# A nanobody against a Nocardia DUF4254 protein

A methionine, with its flexible and greasy side chain, sits on a helix at the heart of this site. The target is a DUF4254 domain-containing protein from Nocardia, possibly just one domain of it, and the binder is a nanobody. Every structure and every change in binding described here comes from computation, with no measurement behind it.

Target: MTITTSPELVDARVPRDRVAAETTSDQHSLPDWHQLLAAFRGEIGRLPGDNLVTRWASDFASLHRVRHLNPNRSAEIDCRRRQIVILVDSWTETYVTTTSHGGSSRRSFGAAADLLAAAYVAAEYCLMAAEDASAAPVHAAWERVAELACRWNDLVAENPGRWQPSGVADQDRR

Starting nanobody: QVQLVETGGGLVQPGGSLRLSCTASGFTVSNRFMTWYRQAPGKQRELVAVISALDDRTNYTDSVRGRFTISRDNTKNMVYLQMNSLKPEDTAVYYCNVLGSDSWGQGTQVTVSS

Folding the sequences together gives this model.
């Protein structure tokens, strides 16, 4: 068995017969922070035709929740998260990142998404652990999420997609 | 497509009880942090209760702790808020939502008056 791949996250294999039918103009665009948070909430990124980064974002959030409830599985889960980071980064290299700007445009979108998912899940459980659900530590945890969401959007704005069908802003002006 | 519909509000006397219901469509409430918020006239919307994903732990604001109970029925894809010992200051429109979402339904009015 090839333990360095993502075998338990191969839900992508399930809908092989639906790939072409679900192609949309946003299949090759990075989600913005609203879409990432929606994926963490399970509102998007659950269907075989959904943007792969939103599906991987949903997986990050699920892994962080399982990690929170099962600390003895943390090494296994951390390995799975690292594999997803690699998948996101490989995807962004194919569809987003170019070498036309600066010496290194290879920021790890996977690491950024994983960090935001970790902060999001931490804020969820901070709310559960607080003596009062409206307490200041809960507010601070959600402010951290907002800060990281802004950093994610900054990464997206610096790296417009290479694959922009007509009907979505073409990145040729970059 | 994704909708949350709140029902069960009404007029009740102080000390009374109501049970609010939230019906979700377009997604499942299982494995999600579900919440109730409320908004009194001229006030900001405030969190009231939360039920955690996976293990159904709950938390509340201090103003409702011990009086309100959030629960979930995954078979019916519904979330509930049982409100007991109601006070006039509980008067508000109550909203169900997924924690962290800024998409709001119509809500359900709860009025507690003598």
């Amino acid at each position: 068995m090839t333990i360095t791949t993502s075998p338990e996250l191969v839900d992508a294999r399930v809908p092989r017969d639906r790939v072409a039918a679900e192609t949309t103009s946003d299949q090759h665009s990075l989600p913005d922070w609203h879409q990432l948070l929606a994926a963490f909430r399970g509102e998007i990124g659950r269907l075989p035709g959904d943007n792969l980064v939103t599906r991987w974002a949903s997986d990050f959030a699920s892994l962080h929740r399982v990690r929170h409830l099962n600390p003895n599985r943390s090494a296994e889960i951390d390995c799975r998260r690292r594999q997803i980071v690699i998948l996101v980064d490989s995807w962004t290299e194919t569809y987003v990142t170019t070498t036309s700007h600066g010496g290194s445009s290879r920021r790890s979108f996977g690491a950024a998404a994983d960090l935001l998912a970790a902060a999001y899940v931490a804020a969820e459980y901070c709310l559960m652990a607080a003596e009062d659900a409206s307490a200041a530590p809960v507010h601070a945890a959600w402010e951290r999420v907002a800060e990281l969401a802004c950093r994610w959007n900054d990464l997206v704005a610096e790296n417009p997609g290479r694959w922009q069908p007509s009907g979505v802003a073409d990145q040729d002006r970059r | 497509q994704v909708q949350l519909v709140e029902t069960g509000g009404g007029l009740v006397q102080p000390g009374g009880s109501l049970r609010l219901s939230c019906t979700a469509s377009g997604f499942t409430v299982s494995n999600r942090f579900m919440t109730w918020y409320r908004q009194a006239p001229g006030k900001q919307r405030e969190l009231v209760a939360v039920i955690s994903a996976l293990d159904d732990r709950t938390n509340y604001t201090d103003s409702v702790r011990g009086r309100f109970t959030i629960s979930r029925d995954n078979t019916k894809n519904m979330v509930y808020l049982q409100m007991n010992s109601l006070k006039p200051e509980d008067t508000a429109v109550y909203y169900c939502n997924v924690l962290g979402s800024d998409s709001w339904g119509q809500g359900t009015q709860v009025t507690v008056s003598s």

Residues are numbered sequentially along each chain, without an antibody numbering scheme. That methionine is the target's Met128, which forms a helical patch with Glu124, Tyr125 and Leu127. Swaps always belong to the binder, and each design is built on and compared with the running best, initially the starting nanobody.

## The CDR2 and CDR3 loops

Q: What does p.Ala53Pro do in CDR2?

A: Predicted affinity falls. The binder's Ala53 only grazes target Arg65 and Tyr125, and the proline design has no reliable pose. Proline restricts the backbone, which may not suit the loop in this setting, but such light contacts do not explain the loss.

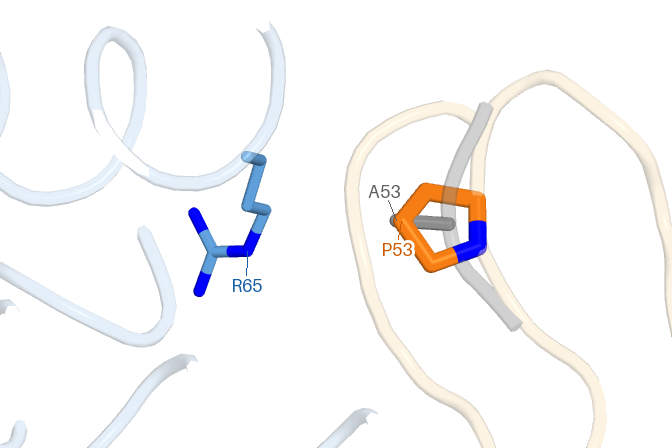
p.Ala53Pro is overlaid on the earlier pose near target Arg65, with the old side chain gray, the new one orange and the target blue. Only one of the repeated predictions is pictured each time, with dashes for its possible hydrogen bonds; the text follows the consensus of the predictions, so the two can differ.

Q: How do p.Arg57Lys and p.Asn59Asp in CDR2 fare with p.Ser101Arg in CDR3?

A: Predicted affinity falls sharply, and the placement becomes uncertain. The binder's Arg57 lies against target Met128, its Asn59 hydrogen-bonds to the backbone of Leu127 and Ala130, and its Ser101 touches Arg41. Aspartate cannot donate hydrogen bonds as asparagine does, and an arginine at 101 could repel target Arg41. Either might contribute.

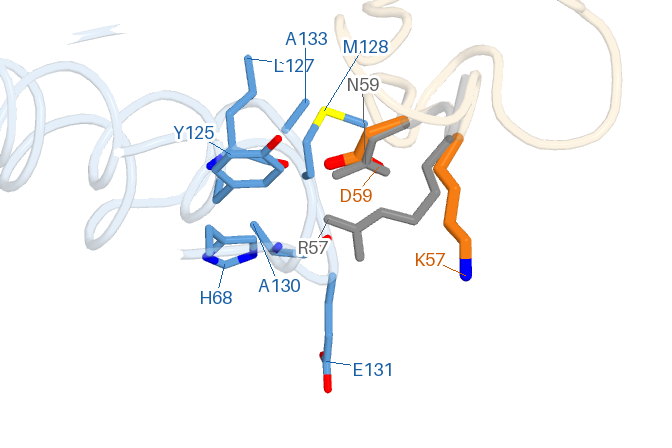
p.Asn59Asp and p.Arg57Lys are overlaid on the earlier pose near target Leu127, Met128 and Ala130.

Q: What follows from p.Arg32Asn in CDR1, together with p.Arg57Lys and p.Gly100Leu?

A: The result is a fall in predicted affinity, with no dependable model of the complex. The binder's Arg32 hydrogen-bonds to the backbone of target Arg41 and Gly42, its Arg57 meets Met128, and the backbone of its Gly100 bonds to Arg41. Leucine may crowd that last close approach, though no swap is isolated.

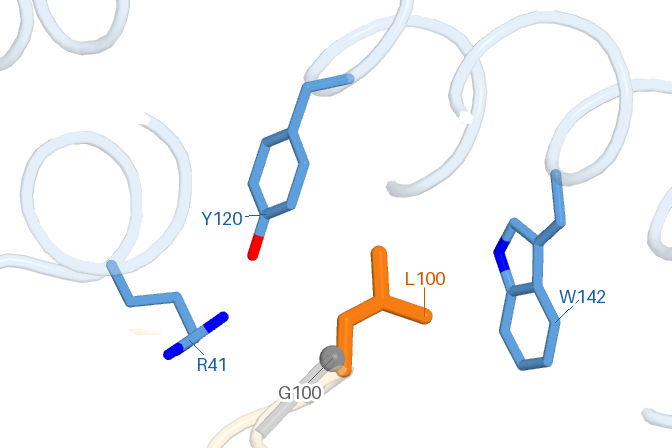
p.Gly100Leu is shown with target Arg41, Tyr120 and Trp142.

Q: What happens when CDR3 takes p.Leu99Phe, p.Gly100Val and p.Asp102Thr?

A: Predicted affinity falls steeply. The binder's Leu99 nestles among target Glu124, Leu127 and Trp142 while its backbone bonds to Tyr120. Gly100 bonds to target Arg41, and Asp102 just brushes His34. A rigid ring followed by a branched valine may be too bulky here, although the new pose is too uncertain to tell.

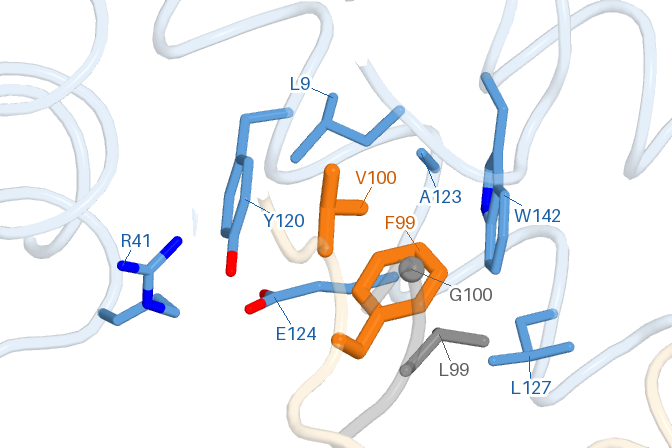
p.Leu99Phe and p.Gly100Val are shown with target Arg41, Tyr120, Glu124, Leu127 and Trp142.

## The helical patch and its flanks

Q: What comes of p.Asn31Tyr and p.Arg32Gly in CDR1, plus p.Val50Ile in CDR2?

A: Predicted affinity rises, and this design becomes the running best. The binder's Asn31 has no steady partner, whereas Tyr31 rests against target Arg46, and aromatic rings pair well with arginine. Gly32 gives up the old arginine's hydrogen bonds but also removes a positive charge near Arg46. Ile50 keeps the contacts with target Leu127 and Met128, using a slightly larger greasy side chain. Any of these could help.

Elsewhere, the binder's Val98 gains contact with target Glu43. Its Asn59 loses the bond to Leu127 and now bonds to the backbone of Met128 and Ala130.

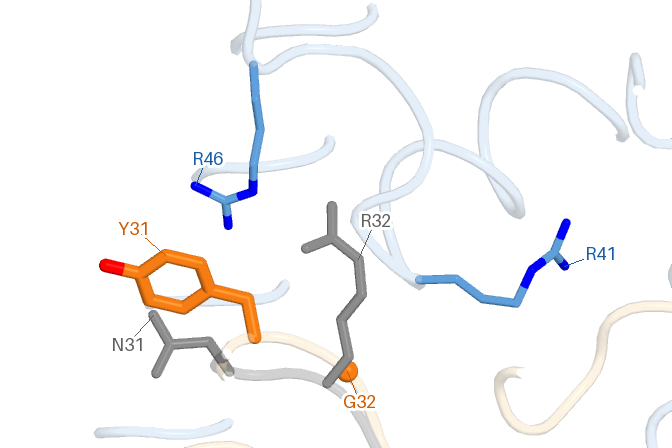
p.Arg32Gly and p.Asn31Tyr are shown near target Arg41 and Arg46, with the old binder overlaid on the new pose.

Q: How does the pair p.Asn59Leu and p.Leu99Lys compare?

A: There is a large fall in predicted affinity, and no pose can be trusted. Leucine's side chain cannot make the hydrogen bonds of the binder's Asn59. Lysine brings a charge to where Leu99 meets target Pro7, Glu124 and Leu127. Despite the nearby glutamate, that spot probably prefers a hydrocarbon, but the two effects cannot be separated.

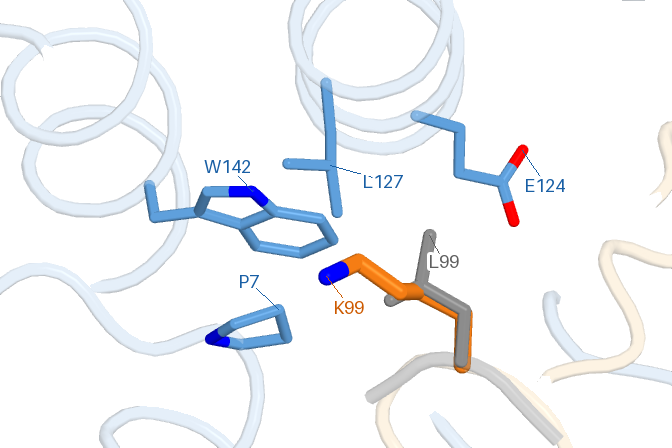
p.Leu99Lys is overlaid on the earlier pose among target Pro7, Glu124, Leu127 and Trp142.

Q: What about p.Ser101Leu alone?

A: Predicted affinity falls a long way, leaving the pose in doubt. The binder's Ser101 only skims target Arg41 and Glu43, so little direct contact is at stake. One inference is that this charged edge, or the CDR3 turn itself, needs a small neutral residue.

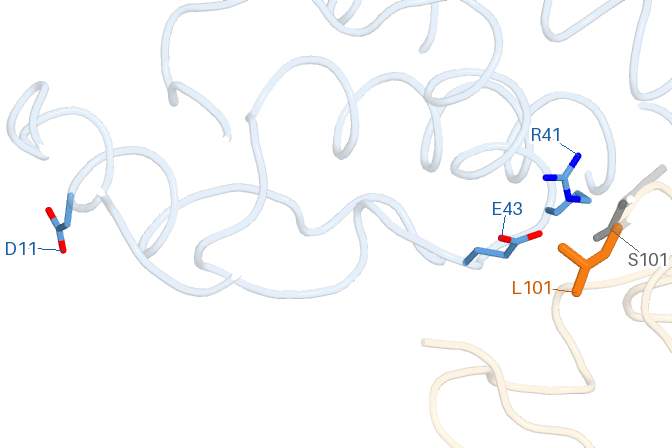
p.Ser101Leu is shown with target Asp11, Arg41 and Glu43.

## CDR1 and its neighbours

Q: What is the effect of p.Gly32Ser, p.Phe33Leu and p.Leu54Tyr?

A: Together they make predicted affinity fall sharply, with no settled pose. The binder's Phe33 spans target Glu124, Tyr125 and Met128, a surface that leucine may cover less well. Its Leu54 leans on target Arg65 and Leu69, where tyrosine needs more room. Gly32 has only a faint contact with Arg41.

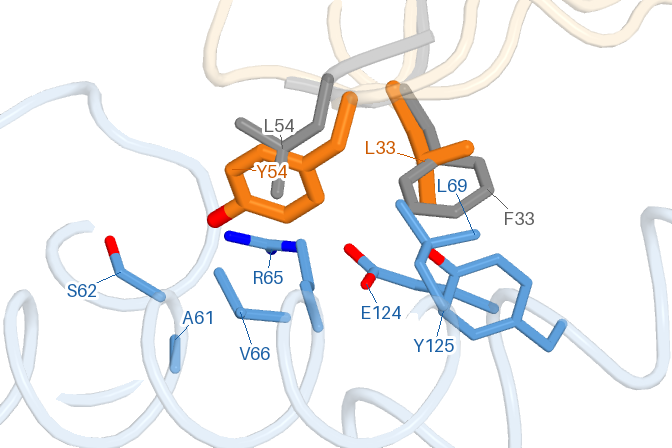
p.Phe33Leu and p.Leu54Tyr are overlaid on the earlier pose near target Arg65, Leu69, Glu124 and Tyr125.

Q: And if p.Phe33Leu is paired with p.Asn59Tyr?

A: Again the fall in predicted affinity is large and the placement unreliable. The binder loses its ring over the helical patch, along with the compact amide that bonds to the backbone of target Met128 and Ala130. Tyrosine's hydroxyl probably reaches too far to stand in for that amide.

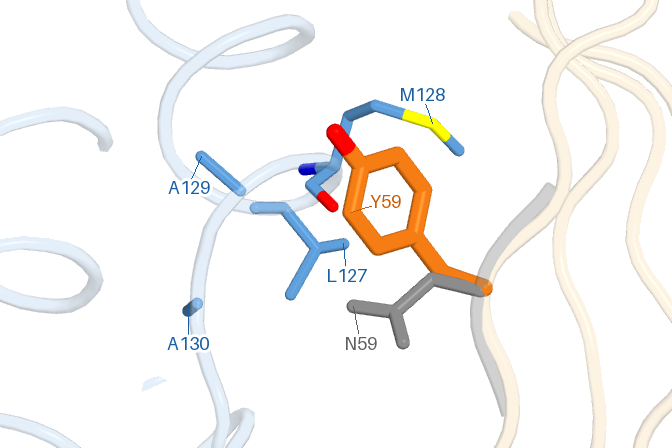
p.Asn59Tyr is overlaid on the earlier pose beside target Leu127, Met128, Ala129 and Ala130.

Q: What do p.Phe27Ile, p.Gly32Pro and p.Phe33Ser do to CDR1?

A: Predicted affinity falls heavily, and no convincing complex emerges. The binder's Phe27 touches target Gly42, and isoleucine changes its shape. Proline stiffens the loop near target Arg41, while serine offers little to replace Phe33 against Tyr125 and Met128. The blame could be shared.

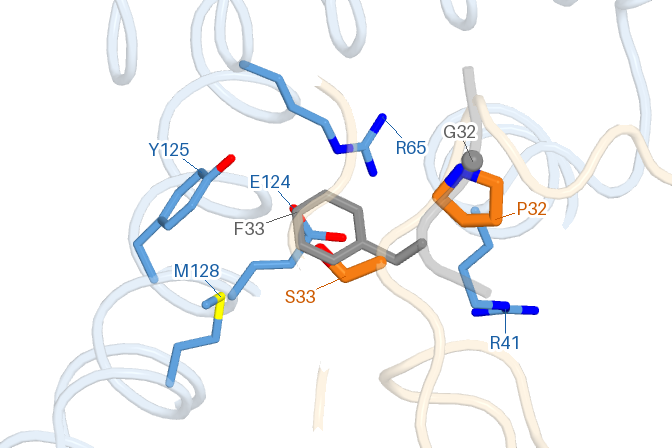
p.Phe33Ser and p.Gly32Pro are shown with target Arg41, Glu124, Tyr125 and Met128.

Q: How does a design with p.Phe27Tyr, p.Phe33Val and p.Ile50Leu fare?

A: Its predicted affinity falls far below the running best, and its pose is uncertain. Tyrosine adds a hydroxyl to the ring that meets target Gly42. Valine shrinks the binder's position 33 and leucine reshapes position 50, both of which touch target Met128. Being greasy may not be enough if the shape is a poor match.

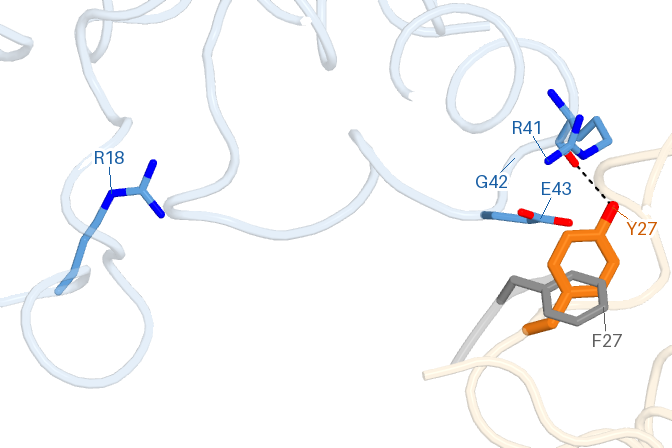
p.Phe27Tyr is shown with target Arg18, Arg41, Gly42 and Glu43.

Q: What does p.Phe27Thr do by itself?

A: This single swap brings a steep fall in predicted affinity, without a trustworthy pose. The binder's Phe27 lies against target Gly42. A small polar threonine may fail to fill that space or to support the fold of CDR1.

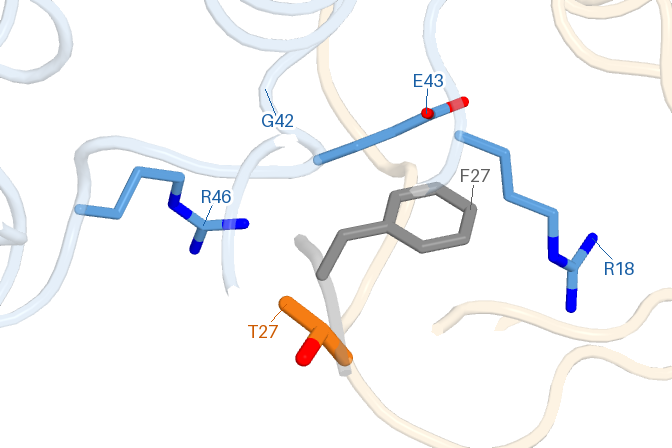
p.Phe27Thr is shown with target Arg18, Gly42, Glu43 and Arg46.

Q: Where do p.Phe33His, p.Thr58Phe and p.Ser101Asp lead?

A: Predicted affinity falls greatly, and the binding position is unresolved. Histidine keeps a ring at the binder's position 33, but a smaller, more polar one to set against target Tyr125 and Met128. Phenylalanine adds bulk where Thr58 grazes Met128, and aspartate puts a negative charge near target Glu43 as well as Arg41. None is tested alone.

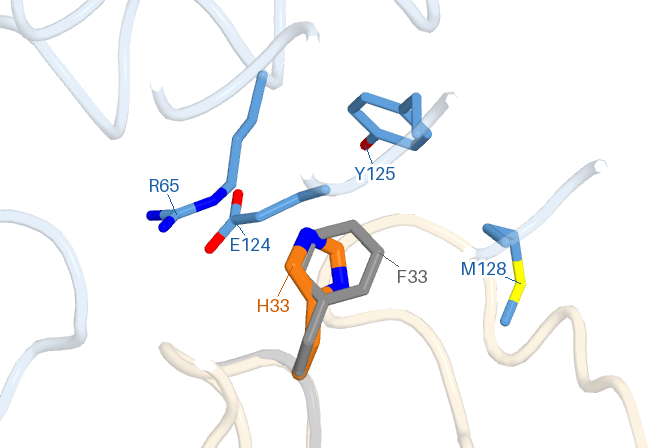
p.Phe33His is overlaid on the earlier pose near target Arg65, Glu124, Tyr125 and Met128.

## The rim of the site

Q: What is the outcome of p.Phe27Leu with p.Thr58Ser?

A: Predicted affinity rises, making this the running best. The binder's Leu27 touches target Gly42 as phenylalanine did, and Ser58 brushes Met128 as threonine did. The unchanged contacts do not explain the gain or show which swap matters. Position 27 can apparently do without a ring if a sizeable greasy side chain remains.

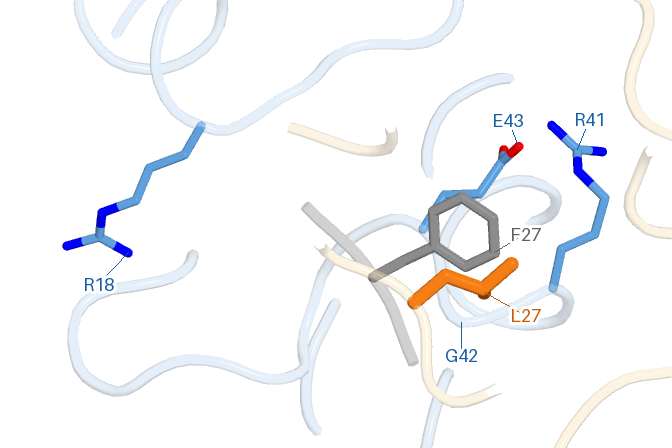
p.Phe27Leu is shown with target Arg18, Arg41, Gly42 and Glu43.

Q: What does p.Ala53Pro do on this background?

A: Here predicted affinity rises, and the proline joins the running best. Like alanine, the binder's Pro53 only skims target Arg65, Leu69 and Tyr125. Meanwhile its Tyr31 gains contact with target Gly42, and its Val98 loses Glu43. The same swap lowered predicted affinity in the starting nanobody, so its value depends on context. Perhaps a stiffer CDR2 helps only once the intervening swaps have adjusted the fit.

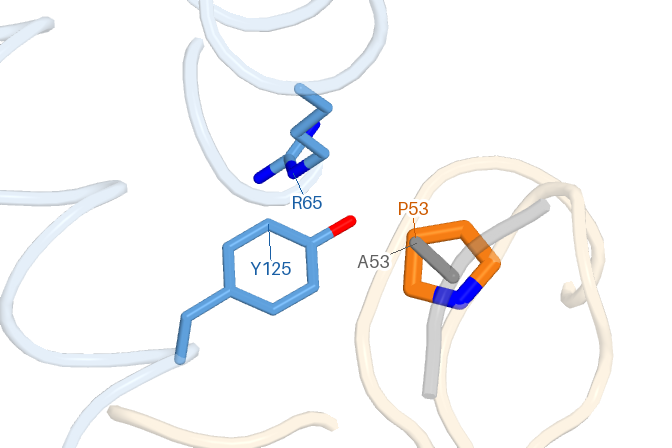
p.Ala53Pro is shown with target Arg65 and Tyr125.

Q: What results from p.Tyr31Gln and p.Ile50Phe?

A: Predicted affinity falls sharply, and the nanobody is modelled in a different pose. The binder's Tyr31 rests on target Gly42 and Arg46, with a backbone bond to Arg65, whereas Gln31 merely brushes Tyr95. Ile50 sits on target Leu127 and Met128, but Phe50 meets Ile86, Leu87 and Ser90. Losing one ring, adding bulk over the helical patch, or both may dislodge the original arrangement.

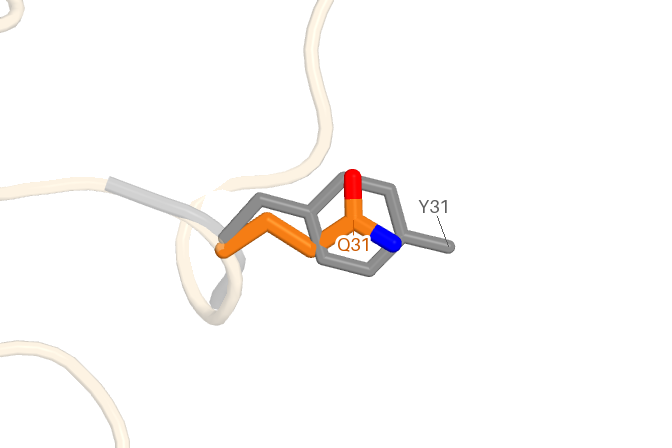
p.Tyr31Gln is shown with the old binder overlaid on the new pose, with no target residue close enough to draw.

## The whole interface

The best design overall carries p.Phe27Leu, p.Asn31Tyr, p.Arg32Gly, p.Val50Ile, p.Ala53Pro and p.Thr58Ser. Its predicted affinity is far above that of the starting nanobody, and its interface is modelled with confidence.

Final nanobody: QVQLVETGGGLVQPGGSLRLSCTASGLTVSYGFMTWYRQAPGKQRELVAIISPLDDRSNYTDSVRGRFTISRDNTKNMVYLQMNSLKPEDTAVYYCNVLGSDSWGQGTQVTVSS

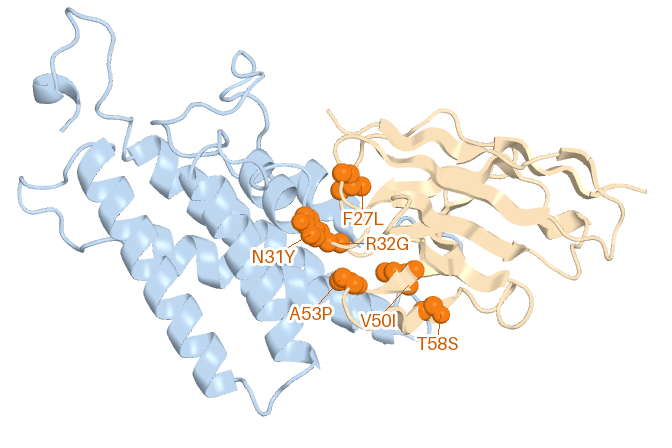
The final complex has the target in pale blue and the binder in pale orange, with side chains that differ from the start as orange spheres.

The predictions favor a close-fitting greasy cover for the target's helical patch. Binder Phe33 lies over Glu124, Tyr125 and Met128, Ile50 over Leu127 and Met128, and Leu99 against Glu124, Leu127 and Trp142, with framework Leu47 also touching Leu127. Around this core, they favor aromatic Tyr31 by target Gly42 and Arg46, Leu54 against Arg65, Val66 and Leu69, and the amide of Asn59 bonding to the backbone of Met128 and Ala130.

They also favor a compact CDR3 turn, with the backbones of binder Leu99 and Gly100 bonding to target Tyr120 and Arg41, and a small Ser101. Leucine at 27, glycine at 32 and serine at 58 fit the best combination, as does proline at 53 once the other swaps are present.

The clearest things to avoid, each tested alone, are threonine at binder position 27 and leucine at 101. Every design that replaces Phe33, Asn59, Leu99 or Gly100 also has lower predicted affinity, although those swaps always come with others, so the case for each residue is less direct.